# Side-chain replacements in a nanobody modelled against an HPt domain protein

The target was an HPt domain-containing protein from Janthinobacterium sp. AD80.

Target sequence: MFGEDRLVQGEILALFVAETRDRLAGIAHALRYARMASARVLEQEIFDTSTALGLVQLRQLSGAAVHASFNNDIEAQRRLHADLLMALEVLSSAVTQLQQPQLYEDRRRDTESQR

Starting nanobody, numbered sequentially along the chain: QVQLQESGGGLVQAGGSLTLSCAVSGLTFDDYTMGWFRQAPGKEREFVAAILGDSDYTYYTDSVKGRFTISRDNAKNTVFLQMNSLKPEDTAVYYCAALDLYYVGPLDTADYYDYWGQGTQVTVSS

Folding the sequences together gives this model.
């Protein structure tokens, strides 16, 4: 969670999701055509931006993908790309929930929170 | 003071098994990739295996794939190397090493590792 400013946090994360989806499509293209340097650049960008935003799972997966690229570990590259797609969809769903305003009453369950 | 301390080395017959451990203190263990390197007499230190701090990604040099398994226990700040089907050419001093989680690049290059243990001798007799 990024502190108290949910609307700004939601907008930043929505932008990240959109940009990362584009990067993952670019990675898929690069791997299909054996453009390893292009894949690595995009994987690095996901690593840098997920690190800056504190998105631990995406940082871990993209970091592993960069390592696999340097190690010429093609099987790991393909698996990690699939894992990144899955992790991004989980984040995308969470971001959609963050962009919906919460009503004041939703934070309280009735009757018991007197003390 | 960062300290890496290997243990579990010894003499073992060819075909045997051995588990190395490396206890780590003085750093936030989860923030480090852990690696094992080895150095045979008269040879340069060579990469054996690495495991990333917060992911399941492991990487092995070709000569140990299928025989060695790297693992870590973050609650105990310990990295392990399970060595099976040992061969005389596995004889070496084995070193654990720690690499910053924010480094992204080759895992097999000793110069990038920030901290090193003192080594433990593994001797495999024929």
């Amino acid at each position: 969670m990024f502190g108290e400013d949910r609307l700004v946090q939601g907008e930043i994360l929505a932008l990240f999701v959109a940009e990362t989806r584009d990067r993952l499509a670019g990675i898929a293209h690069a791997l299909r055509y054996a453009r390893m340097a292009s894949a690595r650049v995009l994987e690095q960008e996901i690593f840098d931006t997920s690190t800056a935003l504190g998105l631990v799972q995406l940082r871990q997966l993209s970091g592993a993908a960069v390592h696999a690229s340097f190690n010429n570990d093609i099987e790991a590259q393909r698996r990690l790309h699939a894992d990144l797609l899955m992790a991004l969809e989980v984040l995308s769903s969470a971001v959609t929930q963050l962009q919906q305003p919460q009503l004041y009453e939703d934070r309280r369950r009735d009757t018991e929170s007197q003390r | 003071q960062v300290q890496l301390q290997e243990s579990g080395g010894g003499l073992v017959q060819a075909g045997g098994s051995l588990t190395l451990s490396c206890a780590v203190s003085g750093l936030t263990f989860d923030d480090y990739t852990m690696g094992w390197f080895r150095q045979a007499p008269g040879k340069e230190r060579e990469f054996v295996a690495a495991i990333l701090g917060d992911s399941d990604y492991t990487y092995y040099t070709d000569s140990v794939k299928g025989r060695f398994t790297i693992s870590r226990d973050n609650a105990k700040n310990t990295v392990f190397l399970q060595m099976n089907s040992l061969k005389p050419e596995d004889t070496a001093v084995y070193y654990c090493a720690a690499l910053d989680l924010y480094y992204v690049g080759p895992l097999d290059t000793a110069d990038y590792y920030d901290y090193w243990g003192q080594g433990t001798q593994v001797t495999v007799s024929s």

All structures and binding outcomes described here were computed, and none was measured by experiment.

(1) G105N replaced a CDR3 glycine whose backbone hydrogen-bonded to target H67. The variant was predicted to bind more weakly than the starting design, which remained the parent. No reliable binding mode emerged. Glycine may be needed here because it lets the loop approach the target helix closely, in a conformation that other residues adopt less easily.

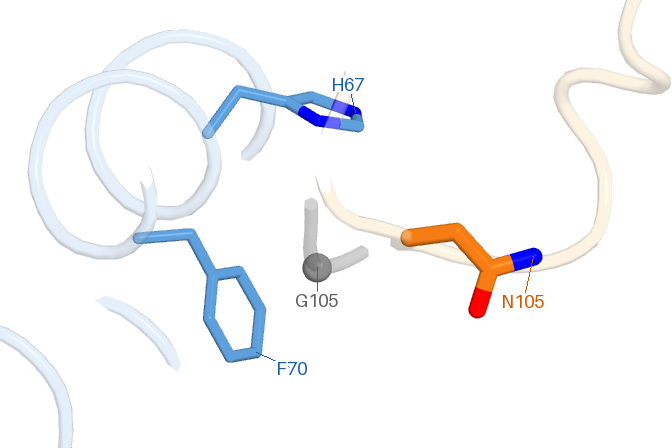
G105N beside target H67 and F70, with the old side chain in gray, the new one in orange and target residues in blue. Throughout, dashed lines are the polar contacts of just the one model drawn; the description keeps to bonds found in a majority of the models.

(2) L52F exchanged a CDR2 leucine that rested against target A64 and H67. Computed binding went up, and the variant became the parent. F52 kept those contacts and also reached target Q60 and G63. Elsewhere, binder Y102 gained a hydrogen bond to target R59, binder Y57 and V104 gained packing against target D73 and G63, respectively, and binder D54 stopped packing against target Q60. Glycine and alanine leave a shallow patch on a helix, which a broad ring probably covered better than leucine.

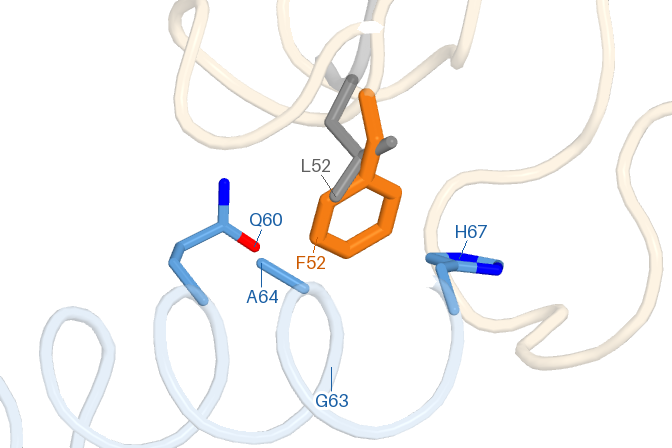
L52F with target Q60, G63, A64 and H67.

(3) Y102I/Y103S/L107T altered CDR3, where Y102 lay against target T51 and R59 and hydrogen-bonded to the latter, while Y103 and L107 touched target H67. The calculation strongly disfavored the combination, and it was dropped. The variant could not be placed on the target with confidence. Smaller side chains presumably buried less surface, and isoleucine lacks a hydrogen-bonding hydroxyl, but no single replacement could be blamed.

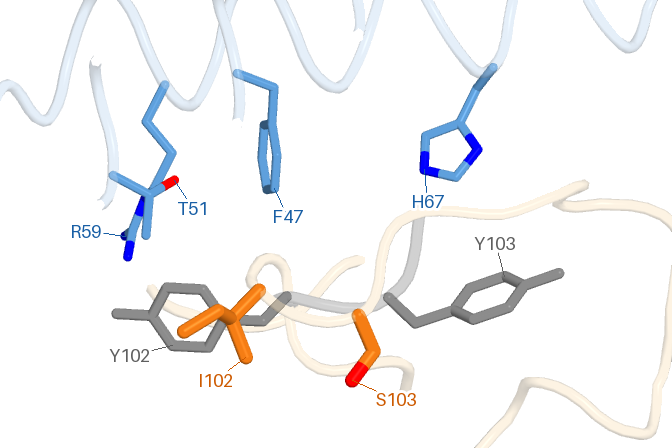
Y102I and Y103S with target F47, T51, R59 and H67.

(4) Y57F removed the hydroxyl from a CDR2 tyrosine that packed against target A64, H67, A68, D73 and A76 and hydrogen-bonded to target N71 and D73. Computed binding fell sharply, so the parent was kept. The model gave no dependable complex. Because the ring was preserved, the result suggested that the hydroxyl helped anchor CDR2 at the polar end of the target helix.

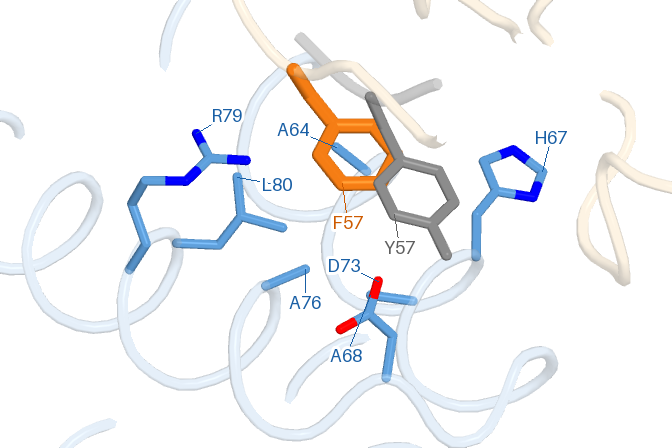
Y57F with target A64, H67, A68, D73, A76, R79 and L80.

(5) Y57F/V104N/P106Y paired the same hydroxyl removal with two CDR3 replacements. Binder V104 had contacted target F47, G63, V66 and H67, and binder P106 had rested on target F70. This variant was predicted to bind much more weakly and was discarded. Its position on the target was uncertain. Asparagine is a poor match for a largely nonpolar patch, and losing proline can loosen a loop, but Y57F alone could have accounted for the result.

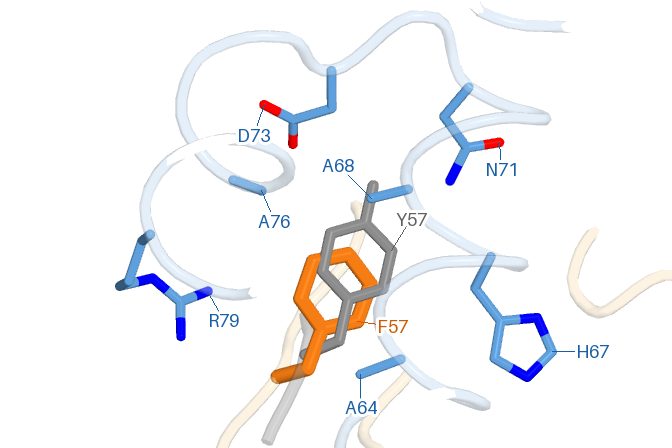
Y57F, with the variant laid onto the earlier design's pose, near target A64, H67, A68, N71, D73, A76 and R79.

(6) Y103F took the hydroxyl from a CDR3 tyrosine that leaned on target H67. Computed binding was essentially unchanged, and the parent stayed in place. F103 only grazed the histidine. Unlike the hydroxyl of binder Y57, this one apparently contributed little, and close ring packing here also seemed dispensable.

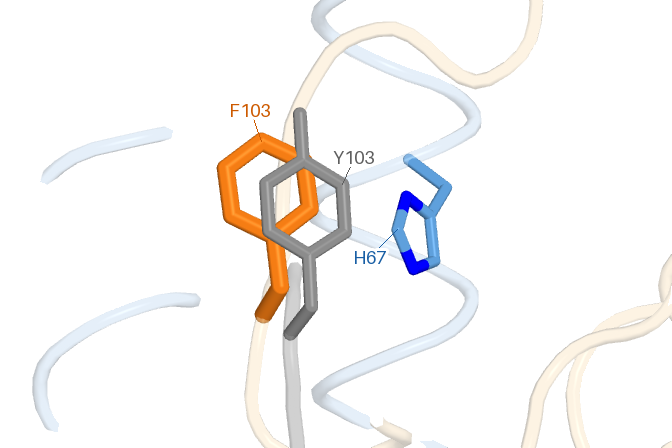
Y103F beside target H67.

(7) L101F put an aromatic ring in place of a CDR3 leucine that touched target Q60. The replacement was predicted to destabilize the complex severely and was not retained. No trustworthy pose was obtained. The larger, stiffer side chain may have crowded the loop or the target surface, although no contacts were available to confirm this.

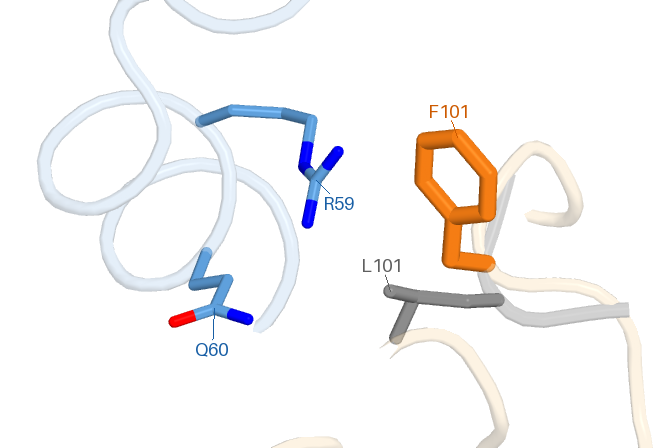
L101F near target R59 and Q60.

(8) F52L/D56G/P106V restored the original leucine where F52 had covered target Q60, G63, A64 and H67. It also replaced binder D56, which only brushed target Q60, L61, A64, R79 and L80, and binder P106, the partner of target F70. Computed binding dropped far below that of the parent, which was kept. The binding mode was unresolved. The reversal probably gave up the benefit seen in variant 2, and both other replacements could have made their loops more flexible, but their effects were not separated.

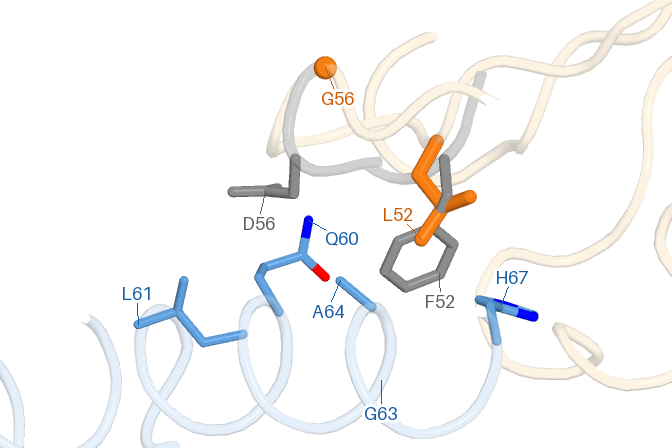
F52L and D56G, with the variant laid onto the earlier design's pose, near target Q60, L61, G63, A64 and H67.

(9) G105N/P106N/A110E replaced the glycine bonded to target H67, the proline against target F70 and an alanine with no persistent target contact. The set was heavily disfavored by the calculation and went no further. It yielded no credible complex. G105N had already been unfavorable alone, and removing the adjacent proline may have further disturbed the shape of CDR3. The effect of A110E remained unknown.

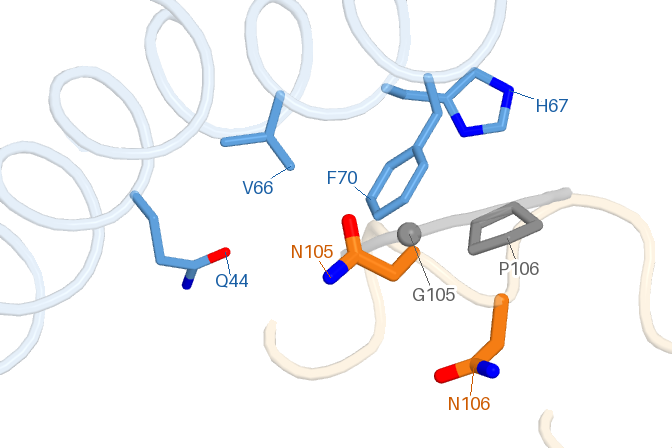
G105N and P106N with target Q44, V66, H67 and F70.

(10) Y59L/Y102R/L107V changed the binder residues that met target N71, target T51 and R59, and target H67, respectively. Much weaker binding was predicted, and the parent was again retained. The model did not settle on a convincing pose. An arginine at binder position 102 could have been repelled by target R59, though neither this replacement nor the other two were tested alone.

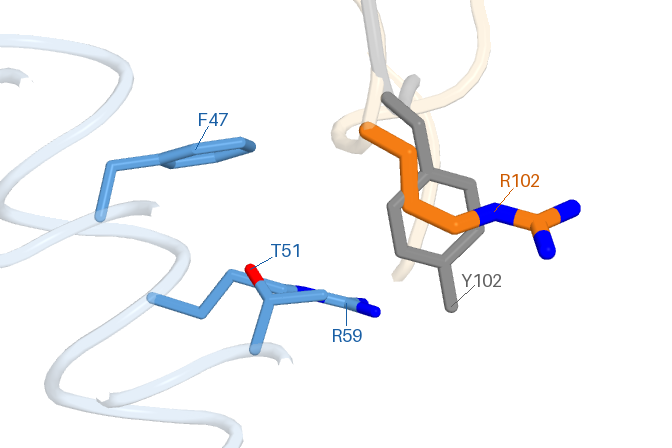
Y102R with target F47, T51 and R59.

(11) Y59Q replaced a CDR2 tyrosine that packed against target N71. The variant was predicted to bind much more tightly and became the parent. Binder Q59 kept the packing and added a hydrogen bond to target N71, probably because its flexible amide could pair with the asparagine amide. Binder Y57 lost both its packing and its hydrogen bond with target D73 while staying bonded to target N71. This suggested that the asparagine was the more important partner.

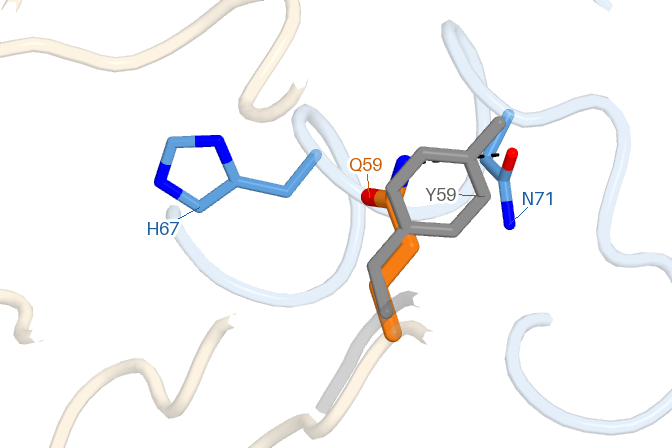
Y59Q with target H67 and N71.

(12) L101R introduced a positive charge at a leucine that, in this parent, only skimmed target F47, R59 and Q60. Computed binding went down, and the replacement was dropped. R101 made only marginal contact with target F47 and R59, and binder Y102 lost its hydrogen bond to that arginine. Charge repulsion was a possible cause. Taken with L101F, the result also suggested that this position had little room for anything larger than leucine.

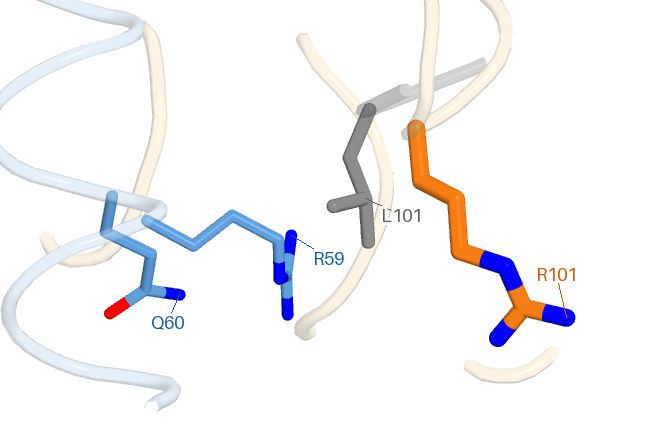
L101R near target R59 and Q60.

(13) F29L/V104L/D108S lengthened the valine that sat against target F47, G63, V66 and H67. It also changed binder F29 in CDR1 and D108 in CDR3, neither of which steadily touched the target. The calculation disfavored the variant, leaving the parent unchanged. L104 kept the valine's partners, and L29 and S108 made no lasting contact. Binder Y102 gained packing against target F47 but lost it against target R59, and binder Y103 no longer packed against target H67. These shifts hinted at a rearranged CDR3 without identifying the responsible replacement.

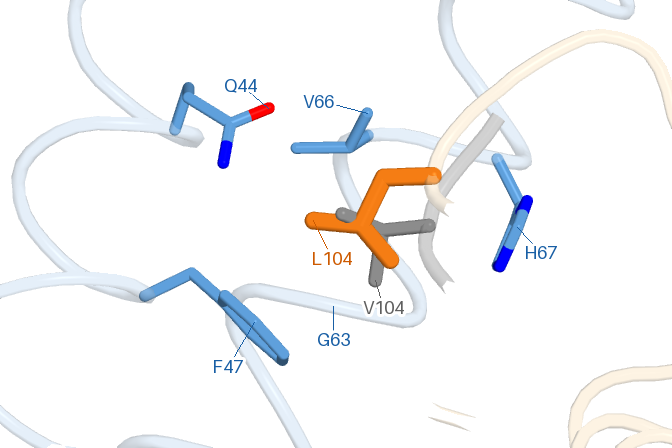
V104L with target Q44, F47, G63, V66 and H67.

(14) Y57F/V104S/G105T removed the hydroxyl bonded to target N71, the valine against target F47, G63, V66 and H67, and the glycine bonded to target H67. A large predicted destabilization of the complex followed, and the variant was set aside. No reliable pose was found. Y57F might have been sufficient, although a polar serine on the nonpolar patch and a branched threonine in place of glycine were also plausible liabilities.

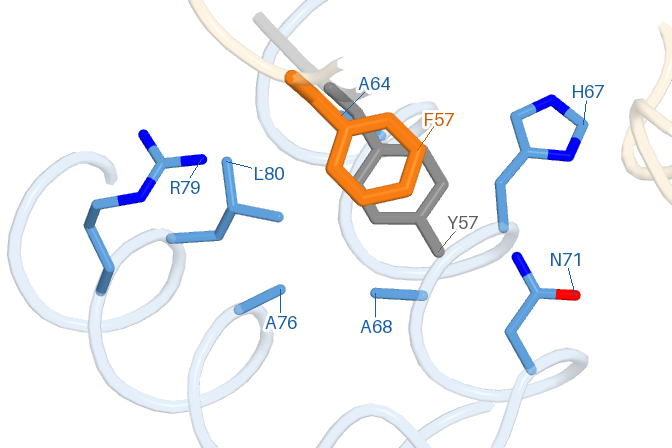
Y57F with target A64, H67, A68, N71, A76, R79 and L80.

(15) F29L/Y103L/V104L repeated two replacements from variant 13, kept binder D108 and replaced Y103, which in the parent packed against target H67 and formed a backbone hydrogen bond to it. Tighter binding was predicted, and the variant was adopted. L104 retained the valine's partners, L103 only lightly touched target H67, and L29 still had no steady contact. Binder L101 gained packing against target Q60, as did binder Y102 against target F47. The contrast with variant 13 pointed to Y103L, the retention of D108, or both. A smaller residue at 103 may have helped the loop accommodate L104, but this was not isolated.

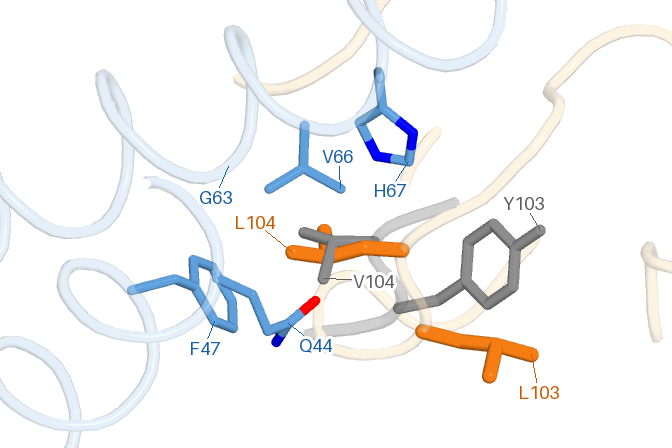
V104L and Y103L with target Q44, F47, G63, V66 and H67.

Variant 15 was the best design overall, carrying F29L/L52F/Y59Q/Y103L/V104L. It was predicted to bind much more tightly than the starting nanobody, with a confidently modelled interface.

Final sequence: QVQLQESGGGLVQAGGSLTLSCAVSGLTLDDYTMGWFRQAPGKEREFVAAIFGDSDYTQYTDSVKGRFTISRDNAKNTVFLQMNSLKPEDTAVYYCAALDLYLLGPLDTADYYDYWGQGTQVTVSS

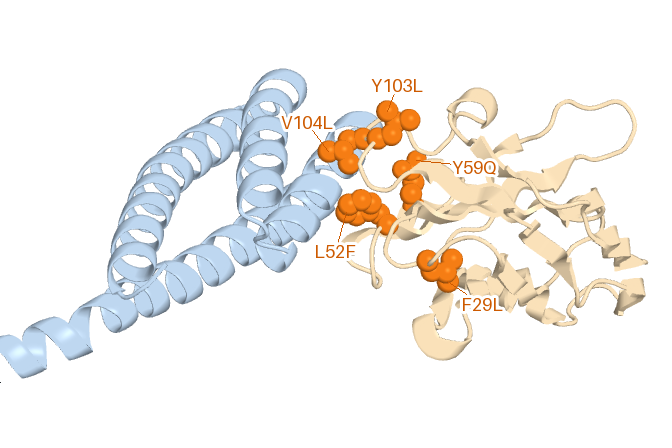
The final complex, with the target in pale blue, the binder in pale orange and side chains that differ from the start as orange spheres.

The predictions favored a binder that covered the target helix around H67 with nonpolar groups and made hydrogen bonds at either end, to target R59 and N71. In CDR2, single replacements supported an aromatic F52 over target G63 and A64, together with the Y57 hydroxyl and Q59 amide directed at target N71. In CDR3, they supported a compact L101 and a glycine at 105, whose backbone bonded to target H67, while position 103 did not need tyrosine.

Evidence from combined replacements was less direct. It was consistent with keeping binder Y102 against target R59, valine or leucine at binder position 104 against target F47 and V66, binder P106 on target F70 and binder L107 on target H67. The calculations argued against removing the Y57 hydroxyl, adding a side chain at 105, or placing a bulky ring or positive charge at 101. More tentatively, they disfavored arginine at 102 and polar residues at 104.